# Minibinder mutations against a yippee-like protein

The starting design was a 72-residue helical minibinder set against a eukaryotic yippee-like protein.

Target: MEDLVGPRLYSCFNCRNHVSLHDDIISKAFQGRNGRAFLFSHAMNISVGPKEDRHLITGLHTVADIYCGDCREVLGWKYVRAYEASQKYKEGKFIFEKAKIVKENW

Starting design: MSRVVKILLRLFLKKGYSEKEFYETLKWLDKKYGLSEKEISYHVAGNPKEIKAAFKNFMKLFKEHQEEKKNQ

Here is the predicted structure of the unmutated complex.
């Protein structure tokens, strides 16, 4: 019988608003301008900024910055659309930069 | 030179193309798409699947560049 453990959370580095769950990590292998970044299947208490088409080395994507819902700090980005078949796994998914989130309830 | 760019160069040379063609393509990518060497290293996960996807798209863009040169 597995032990039940309460959710391990990530919170905004600036104001501690809850923004994601550790269990929702898809990949820890991403890189952004502020260092390492984690790809999450879900996000909470954030707002999505303007959509922008970008030619990434892996193909065309539509992306949008994501902001903390409380303090409005930029925490990462959302992959709104991916045009290459190999990149579709990112669609609808959220990047949080490691430097912009802190562990909570661990 | 970032690790991703080094790997792309190695794969490109393995395909039989020249280092000169690689760097000309990088300059073109930056000018045309804002895809500088630094930007290439961002958004790419450091796993084999993402590197493979990056190289596939790089080769597509390289061929696009070659077609543009023909029409000059």
């Amino acid at each position: 019988m597995e032990d039940l453990v309460g959710p391990r959370l990530y919170s905004c580095f600036n104001c501690r608003n809850h923004v994601s769950l550790h269990d929702d990590i898809i990949s820890k292998a991403f890189q952004g301008r502020n260092g390492r970044a984690f790809l999450f299947s879900h996000a909470m208490n954030i707002s999505v900024g303007p959509k922008e088409d970008r030619h990434l080395i892996t193909g065309l994507h539509t992306v949008a910055d994501i902001y903390c819902g409380d303090c409005r700090e930029v925490l990462g980005w959302k992959y709104v659309r991916a045009y290459e078949a190999s990149q579709k796994y990112k669609e609808g998914k959220f990047i949080f930069e490691k430097a912009k989130i802190v562990k909570e309830n661990w | 030179m970032s690790r991703v760019v080094k790997i792309l160069l190695r794969l490109f040379l393995k395909k039989g193309y020249s280092e000169k063609e690689f760097y000309e393509t990088l300059k073109w990518l930056d000018k045309k798409y804002g895809l500088s060497e630094k930007e290439i290293s961002y958004h790419v996960a450091g796993n084999p699947k993402e590197i493979k996807a990056a190289f596939k798209n790089f080769m597509k863009l390289f061929k696009e560049h070659q077609e543009e040169k023909k029409n000059q």

All structures and outcomes here were predicted, and none was tested by experiment.

The binder's Leu35, Ile40, Ala54, Asn57 and Phe58 gathered around target Ile57. A binder loop ran along target residues 29–33, pairing backbones through His43 and Gly46. Binder Glu50 hydrogen-bonded to target Gln87 and Tyr89 and formed a salt bridge with Lys90. Each subsequent design was compared with its parent, the best design up to that point.

## Glu39→Pro

Glu39→Pro scored far below the parent. Glu39, in the binder's third helix, had formed a salt bridge with target Arg33, and the mutant could not be placed reliably. Proline removes both the charge and a backbone hydrogen-bond donor, and may have distorted the helix.

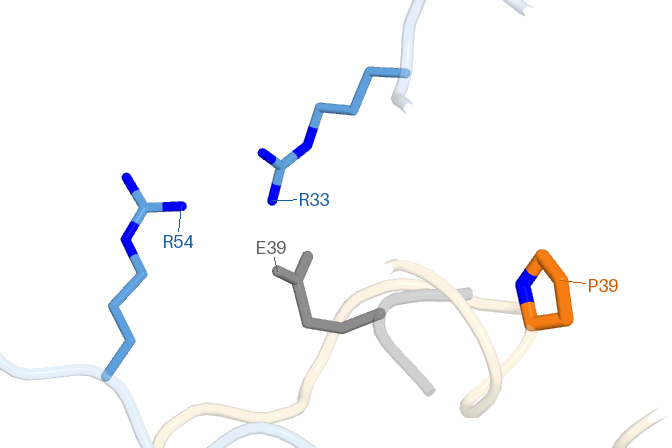
Glu39→Pro laid onto the parent's pose near target Arg33 and Arg54, with the old side chain gray, the new one orange and target residues blue. Only one of the repeated predictions is pictured each time, with dashes for its possible hydrogen bonds; the discussion ignores those that don't recur across predictions.

## Leu35→Thr + Ala45→Trp + Glu50→Gln

With Leu35→Thr + Ala45→Trp + Glu50→Gln, predicted affinity decreased sharply. No dependable binding mode emerged. The mutations shortened a side chain touching target His55, Leu56 and Ile57, added bulk beside Phe30 and removed the charge facing Lys90; any could have been responsible.

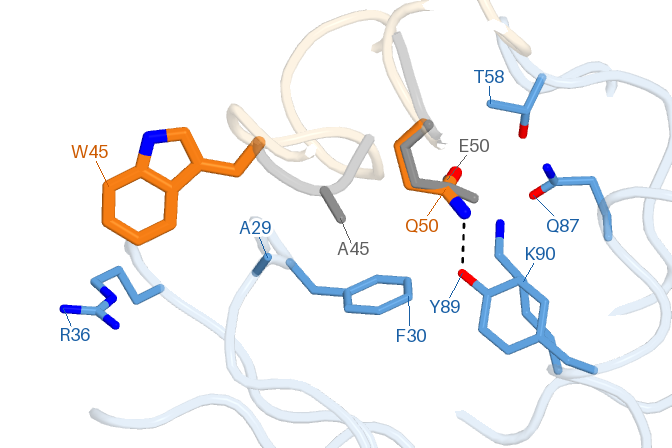
Glu50→Gln and Ala45→Trp with target Ala29, Phe30, Gln87, Tyr89 and Lys90.

## Tyr42→Trp

Tyr42→Trp came out level with the parent and was not kept. Both rings lay against target Gly32 and Arg33, so the larger one found no new partner.

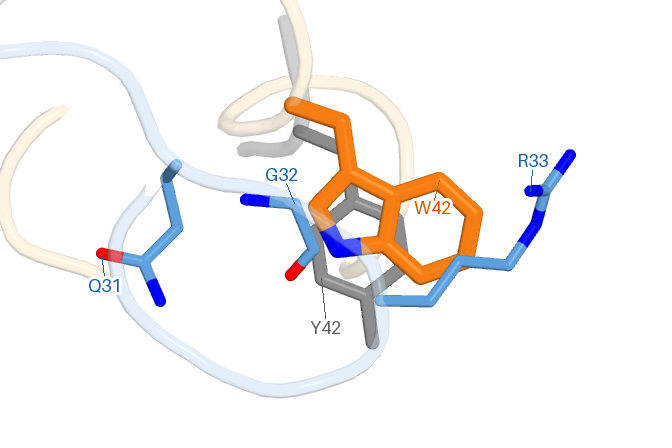
Tyr42→Trp beside target Gln31, Gly32 and Arg33.

## Tyr33→Trp + Tyr42→Phe + Glu50→Asn

The calculation strongly disfavored Tyr33→Trp + Tyr42→Phe + Glu50→Asn. Both aromatic replacements kept their partners, and Phe42 also reached target Gln31. Asn50, shorter and neutral, held target Gln87 but lost Tyr89 and Lys90, while binder His43 lost its backbone bond to Gln31. The polar losses were a plausible, unisolated cause.

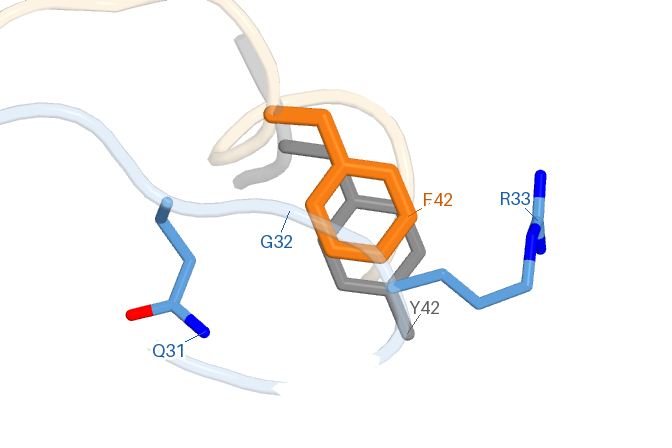
Tyr42→Phe beside target Gln31, Gly32 and Arg33.

## Tyr42→Ile

Tyr42→Ile came out ahead in the prediction and became the parent. The branched side chain retained target Gly32 and Arg33 and added Trp77, a nonpolar contact that may explain the gain. The His43 backbone bond to target Gln31 disappeared, as did the Glu39 salt bridge, suggesting that losing this bridge had not been proline's main cost.

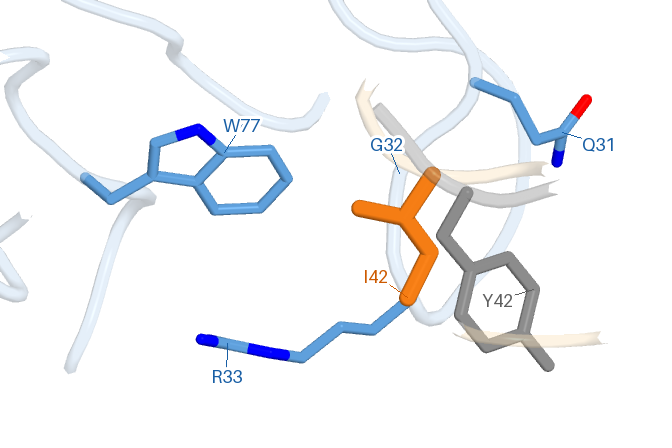
Tyr42→Ile with target Gln31, Gly32, Arg33 and Trp77.

## Leu29→Ile

The modelled interface deteriorated with Leu29→Ile. Leu29, in the second helix, had grazed target Ile57, whereas isoleucine made no lasting contact. Binder Asn57 also stopped packing against target Thr58, although the Glu39 salt bridge returned. Branching near the backbone may have unsettled the helical packing.

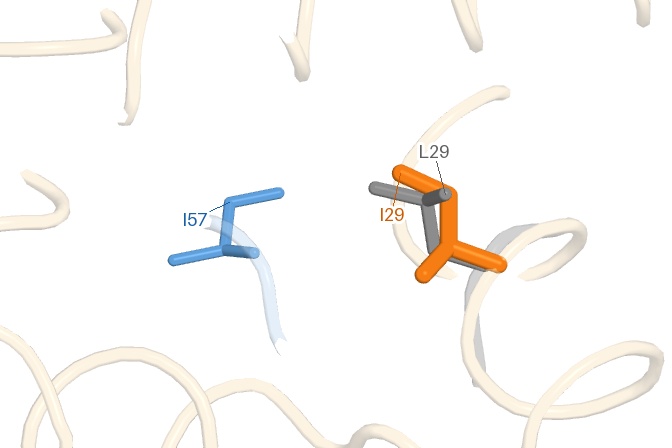
Leu29→Ile near target Ile57.

## Ser41→Lys + Gly46→Asp + His65→Tyr

Ser41→Lys + Gly46→Asp + His65→Tyr scored above the parent, and all three were carried forward. The contacts did not explain why. Position 41 still only brushed target Gln31, Asp46 preserved the backbone bond to Ala29, and position 65 remained without a stable target partner.

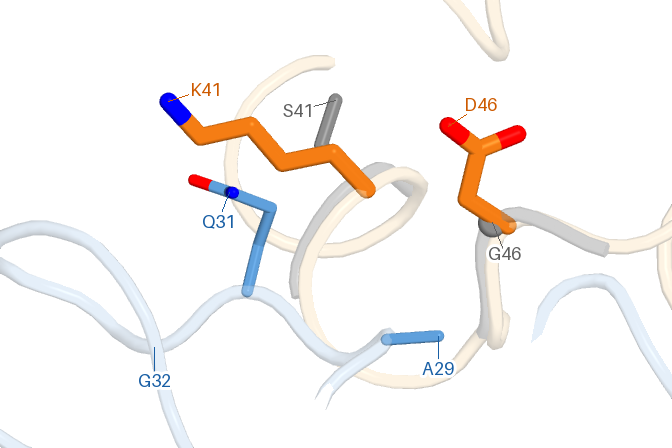
Gly46→Asp and Ser41→Lys with target Ala29, Gln31 and Gly32.

## Ala45→Gly

Ala45→Gly left predicted affinity essentially unchanged, and alanine stayed. Without the methyl group, packing against target Phe30 faded to a light touch. Hydrogen bonds formed to target Ser27, Gln31 and Trp77 while others to Leu56 and Lys90 vanished, perhaps balancing out.

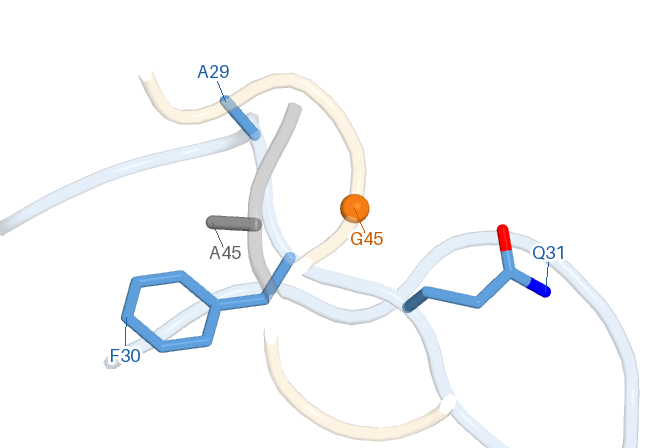
Ala45→Gly near target Ala29, Phe30 and Gln31, with the old binder laid onto the new pose.

## His43→Gly + Glu67→Lys

The modelled interface improved with His43→Gly + Glu67→Lys, which became the parent. Histidine had packed against target Leu56, Trp77 and Tyr79. Glycine gave up that packing, but its backbone bonded to Gln31, Tyr79 and Lys90, and neighboring Val44 also paired with the Gln31 backbone.

Binder Leu8 gained target Ile57, and Glu50 shifted its packing from Tyr89 to Thr58. Ile42 left target Gly32, and a salt bridge from Glu39 to target Arg54 was lost. Glycine may have let the loop settle closer, but Lys67, despite having no persistent target contact, could also have contributed.

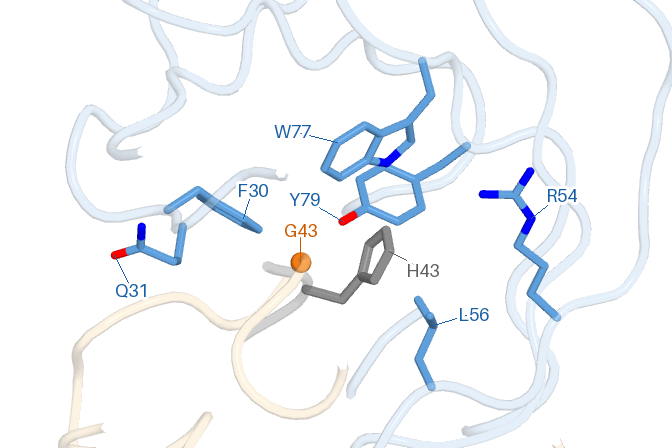
His43→Gly among target Phe30, Gln31, Leu56, Trp77 and Tyr79.

## Glu50→Asp

Glu50→Asp came out behind in the prediction. Aspartate kept glutamate's partners, and binder Lys49 gained target Ser86 and Tyr89. However, Leu8 and Leu35 lost target Ile57, and Asn57 lost Thr58. The shorter acid may have held its polar bonds by drawing the binder away from that patch.

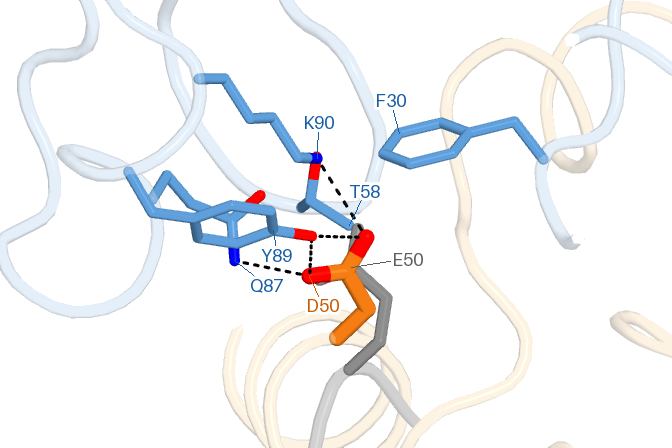
Glu50→Asp with target Thr58, Gln87, Tyr89 and Lys90.

## Ala45→Met

The calculation was about indifferent to Ala45→Met, so the parent stood. Methionine extended the packing from target Phe30 to Ala29 and Tyr89. The site evidently had room for a flexible side chain without rewarding it.

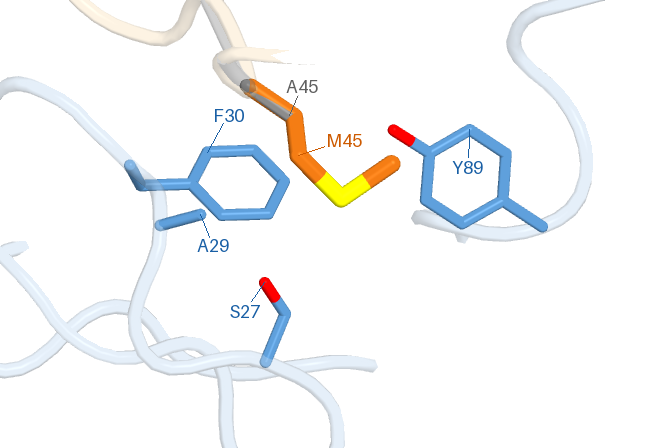
Ala45→Met with target Ser27, Ala29, Phe30 and Tyr89.

## Glu50→Gly + Ala54→Ile + Lys60→Arg

Glu50→Gly + Ala54→Ile + Lys60→Arg fell far behind the parent. Its placement on the target was uncertain. All three lay in the fourth helix: glycine removed the acid facing target Lys90, isoleucine may have crowded Ile57, and arginine replaced a lysine paired with Glu84. Their effects could not be separated.

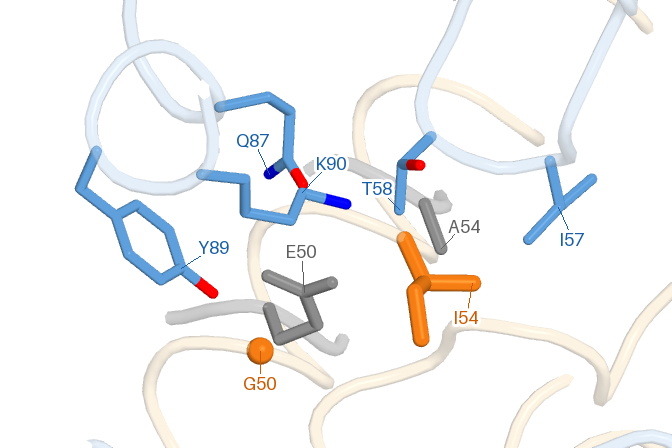
Glu50→Gly and Ala54→Ile with target Ile57, Thr58, Gln87, Tyr89 and Lys90.

## Leu8→Trp + Leu35→Met + Glu50→Leu

Predicted affinity decreased steeply with Leu8→Trp + Leu35→Met + Glu50→Leu. The model settled on no convincing arrangement. Both original leucines had contacted target Ile57, and Leu50 could not reproduce glutamate's polar bonds, so either region may have suffered.

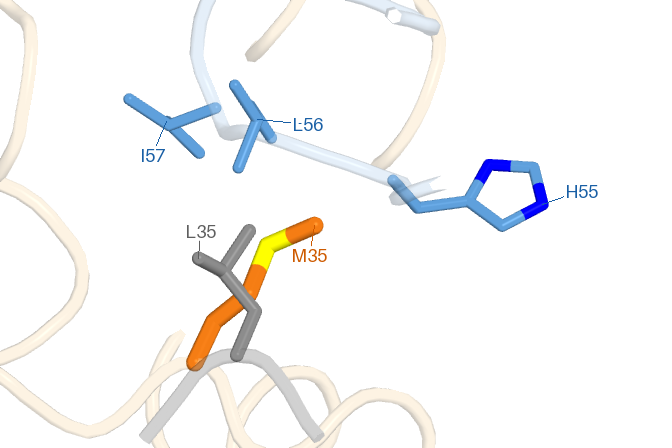
Leu35→Met beside target His55, Leu56 and Ile57.

## Glu50→Pro

Glu50→Pro was heavily disfavored. Proline merely skimmed target Thr58 and Tyr89, abandoning the bonds to Gln87, Tyr89 and Lys90. Binder Leu8 also lost target Ile57, and Asn57 its bond to the Leu56 backbone. This single mutation supported the importance of glutamate, although proline may also have strained the helix.

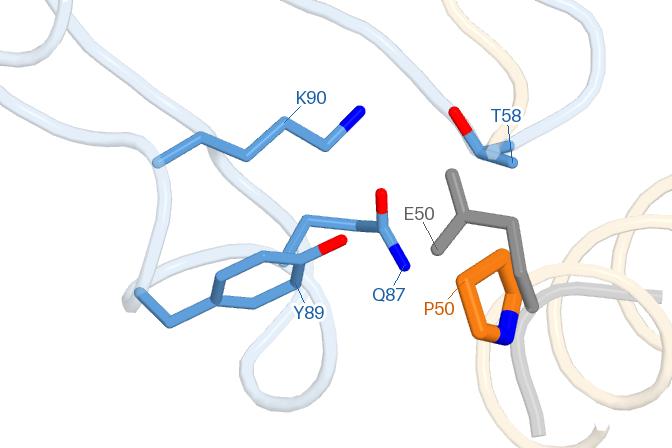
Glu50→Pro with target Thr58, Gln87, Tyr89 and Lys90.

## Ile42→Gly + Ala53→Gly

Ile42→Gly + Ala53→Gly scored far lower than the parent. No well-defined complex was predicted. Ile42 had packed against target Arg33 and Trp77, while Ala53 had only skirted the surface. Lost packing, a floppier fourth helix or both may have been responsible.

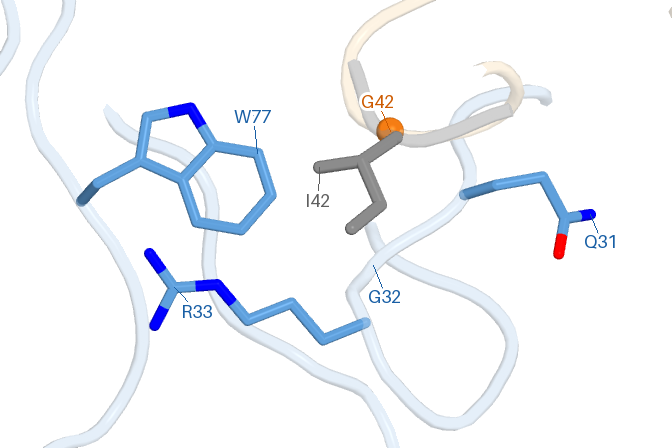
Ile42→Gly with target Gln31, Gly32, Arg33 and Trp77.

## Ala45→Gly with Gly43 present

In this parent, Ala45→Gly decreased predicted affinity. Contact with target Phe30 again thinned. Binder Ile42 gained target Gly32 and Val44 gained Thr58, but Leu8 lost Ile57, Glu50 lost Thr58 and Asn57 lost its Leu56 bond. Since the mutation had been neutral earlier, a second glycine near Gly43 may have loosened the loop too much.

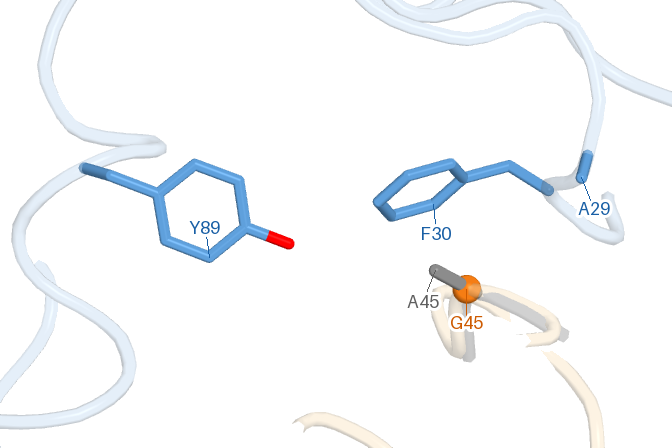
Ala45→Gly near target Ala29, Phe30 and Tyr89.

## Leu8→Ala + Tyr33→Ile

The modelled interface deteriorated greatly with Leu8→Ala + Tyr33→Ile. Ala8 no longer reached target Ile57, although Ile33 still touched His55. Binder Leu35 and Asn57 lost contacts with target Leu56, while Ile42 regained Gly32. Either smaller side chain could have weakened the packing around this patch.

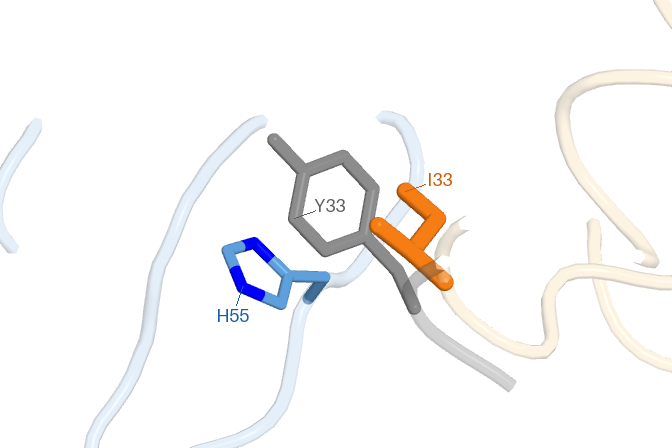
Tyr33→Ile beside target His55.

## Ile40→Asn + Val44→Phe + Ala54→Thr

Ile40→Asn + Val44→Phe + Ala54→Thr came out far behind in the prediction. The binder had no trustworthy orientation. Polar groups replaced nonpolar ones against target Ile57, and a large ring entered the loop paired with Gln31. Each was a possible cause.

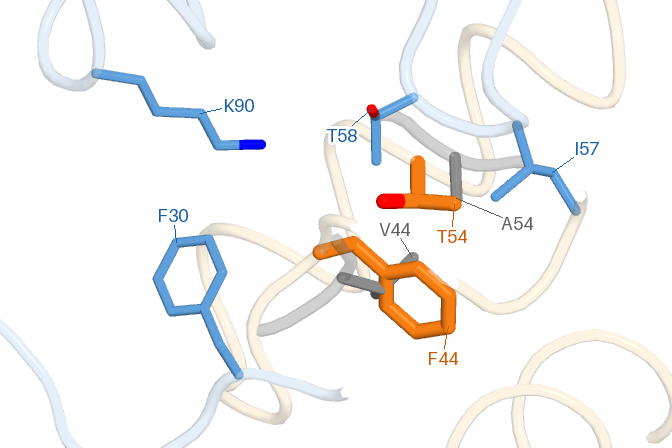
Val44→Phe and Ala54→Thr with target Phe30, Ile57, Thr58 and Lys90.

## The final design

The best design carried Ser41→Lys + Tyr42→Ile + His43→Gly + Gly46→Asp + His65→Tyr + Glu67→Lys. It scored far above the start, with a confidently predicted interface.

Final design: MSRVVKILLRLFLKKGYSEKEFYETLKWLDKKYGLSEKEIKIGVADNPKEIKAAFKNFMKLFKEYQKEKKNQ

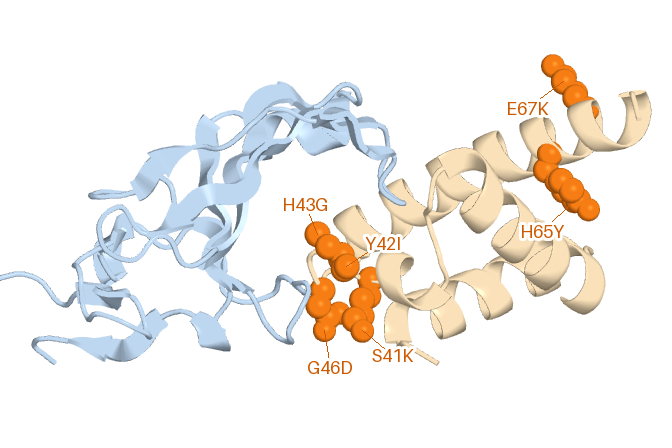
The final complex, with the target pale blue, the binder pale orange and side chains differing from the start as orange spheres.

## What the target wanted from a binder

The predictions favored a largely nonpolar enclosure for target Ile57, built from binder Leu8, Leu35, Ile40, Ala54 and Phe58. Binder Asn57 bonded to the adjacent target backbone, Tyr33 covered His55, and Lys60 paired with Glu84. Designs that resized the enclosing side chains or made them polar fared poorly, though always with several mutations at once.

Along target residues 29–33, the calculation favored backbone pairing through binder Gly43, Val44 and Asp46, with branched Ile42 reaching target Trp77. Alanine sufficed at position 45 and methionine was tolerated, but glycine there was disfavored once Gly43 was present.

At binder position 50, the predictions favored glutamate, probably for its charge and its reach toward target Gln87, Tyr89 and Lys90. Even aspartate fell behind. Proline at helical positions 39 or 50 was strongly disfavored.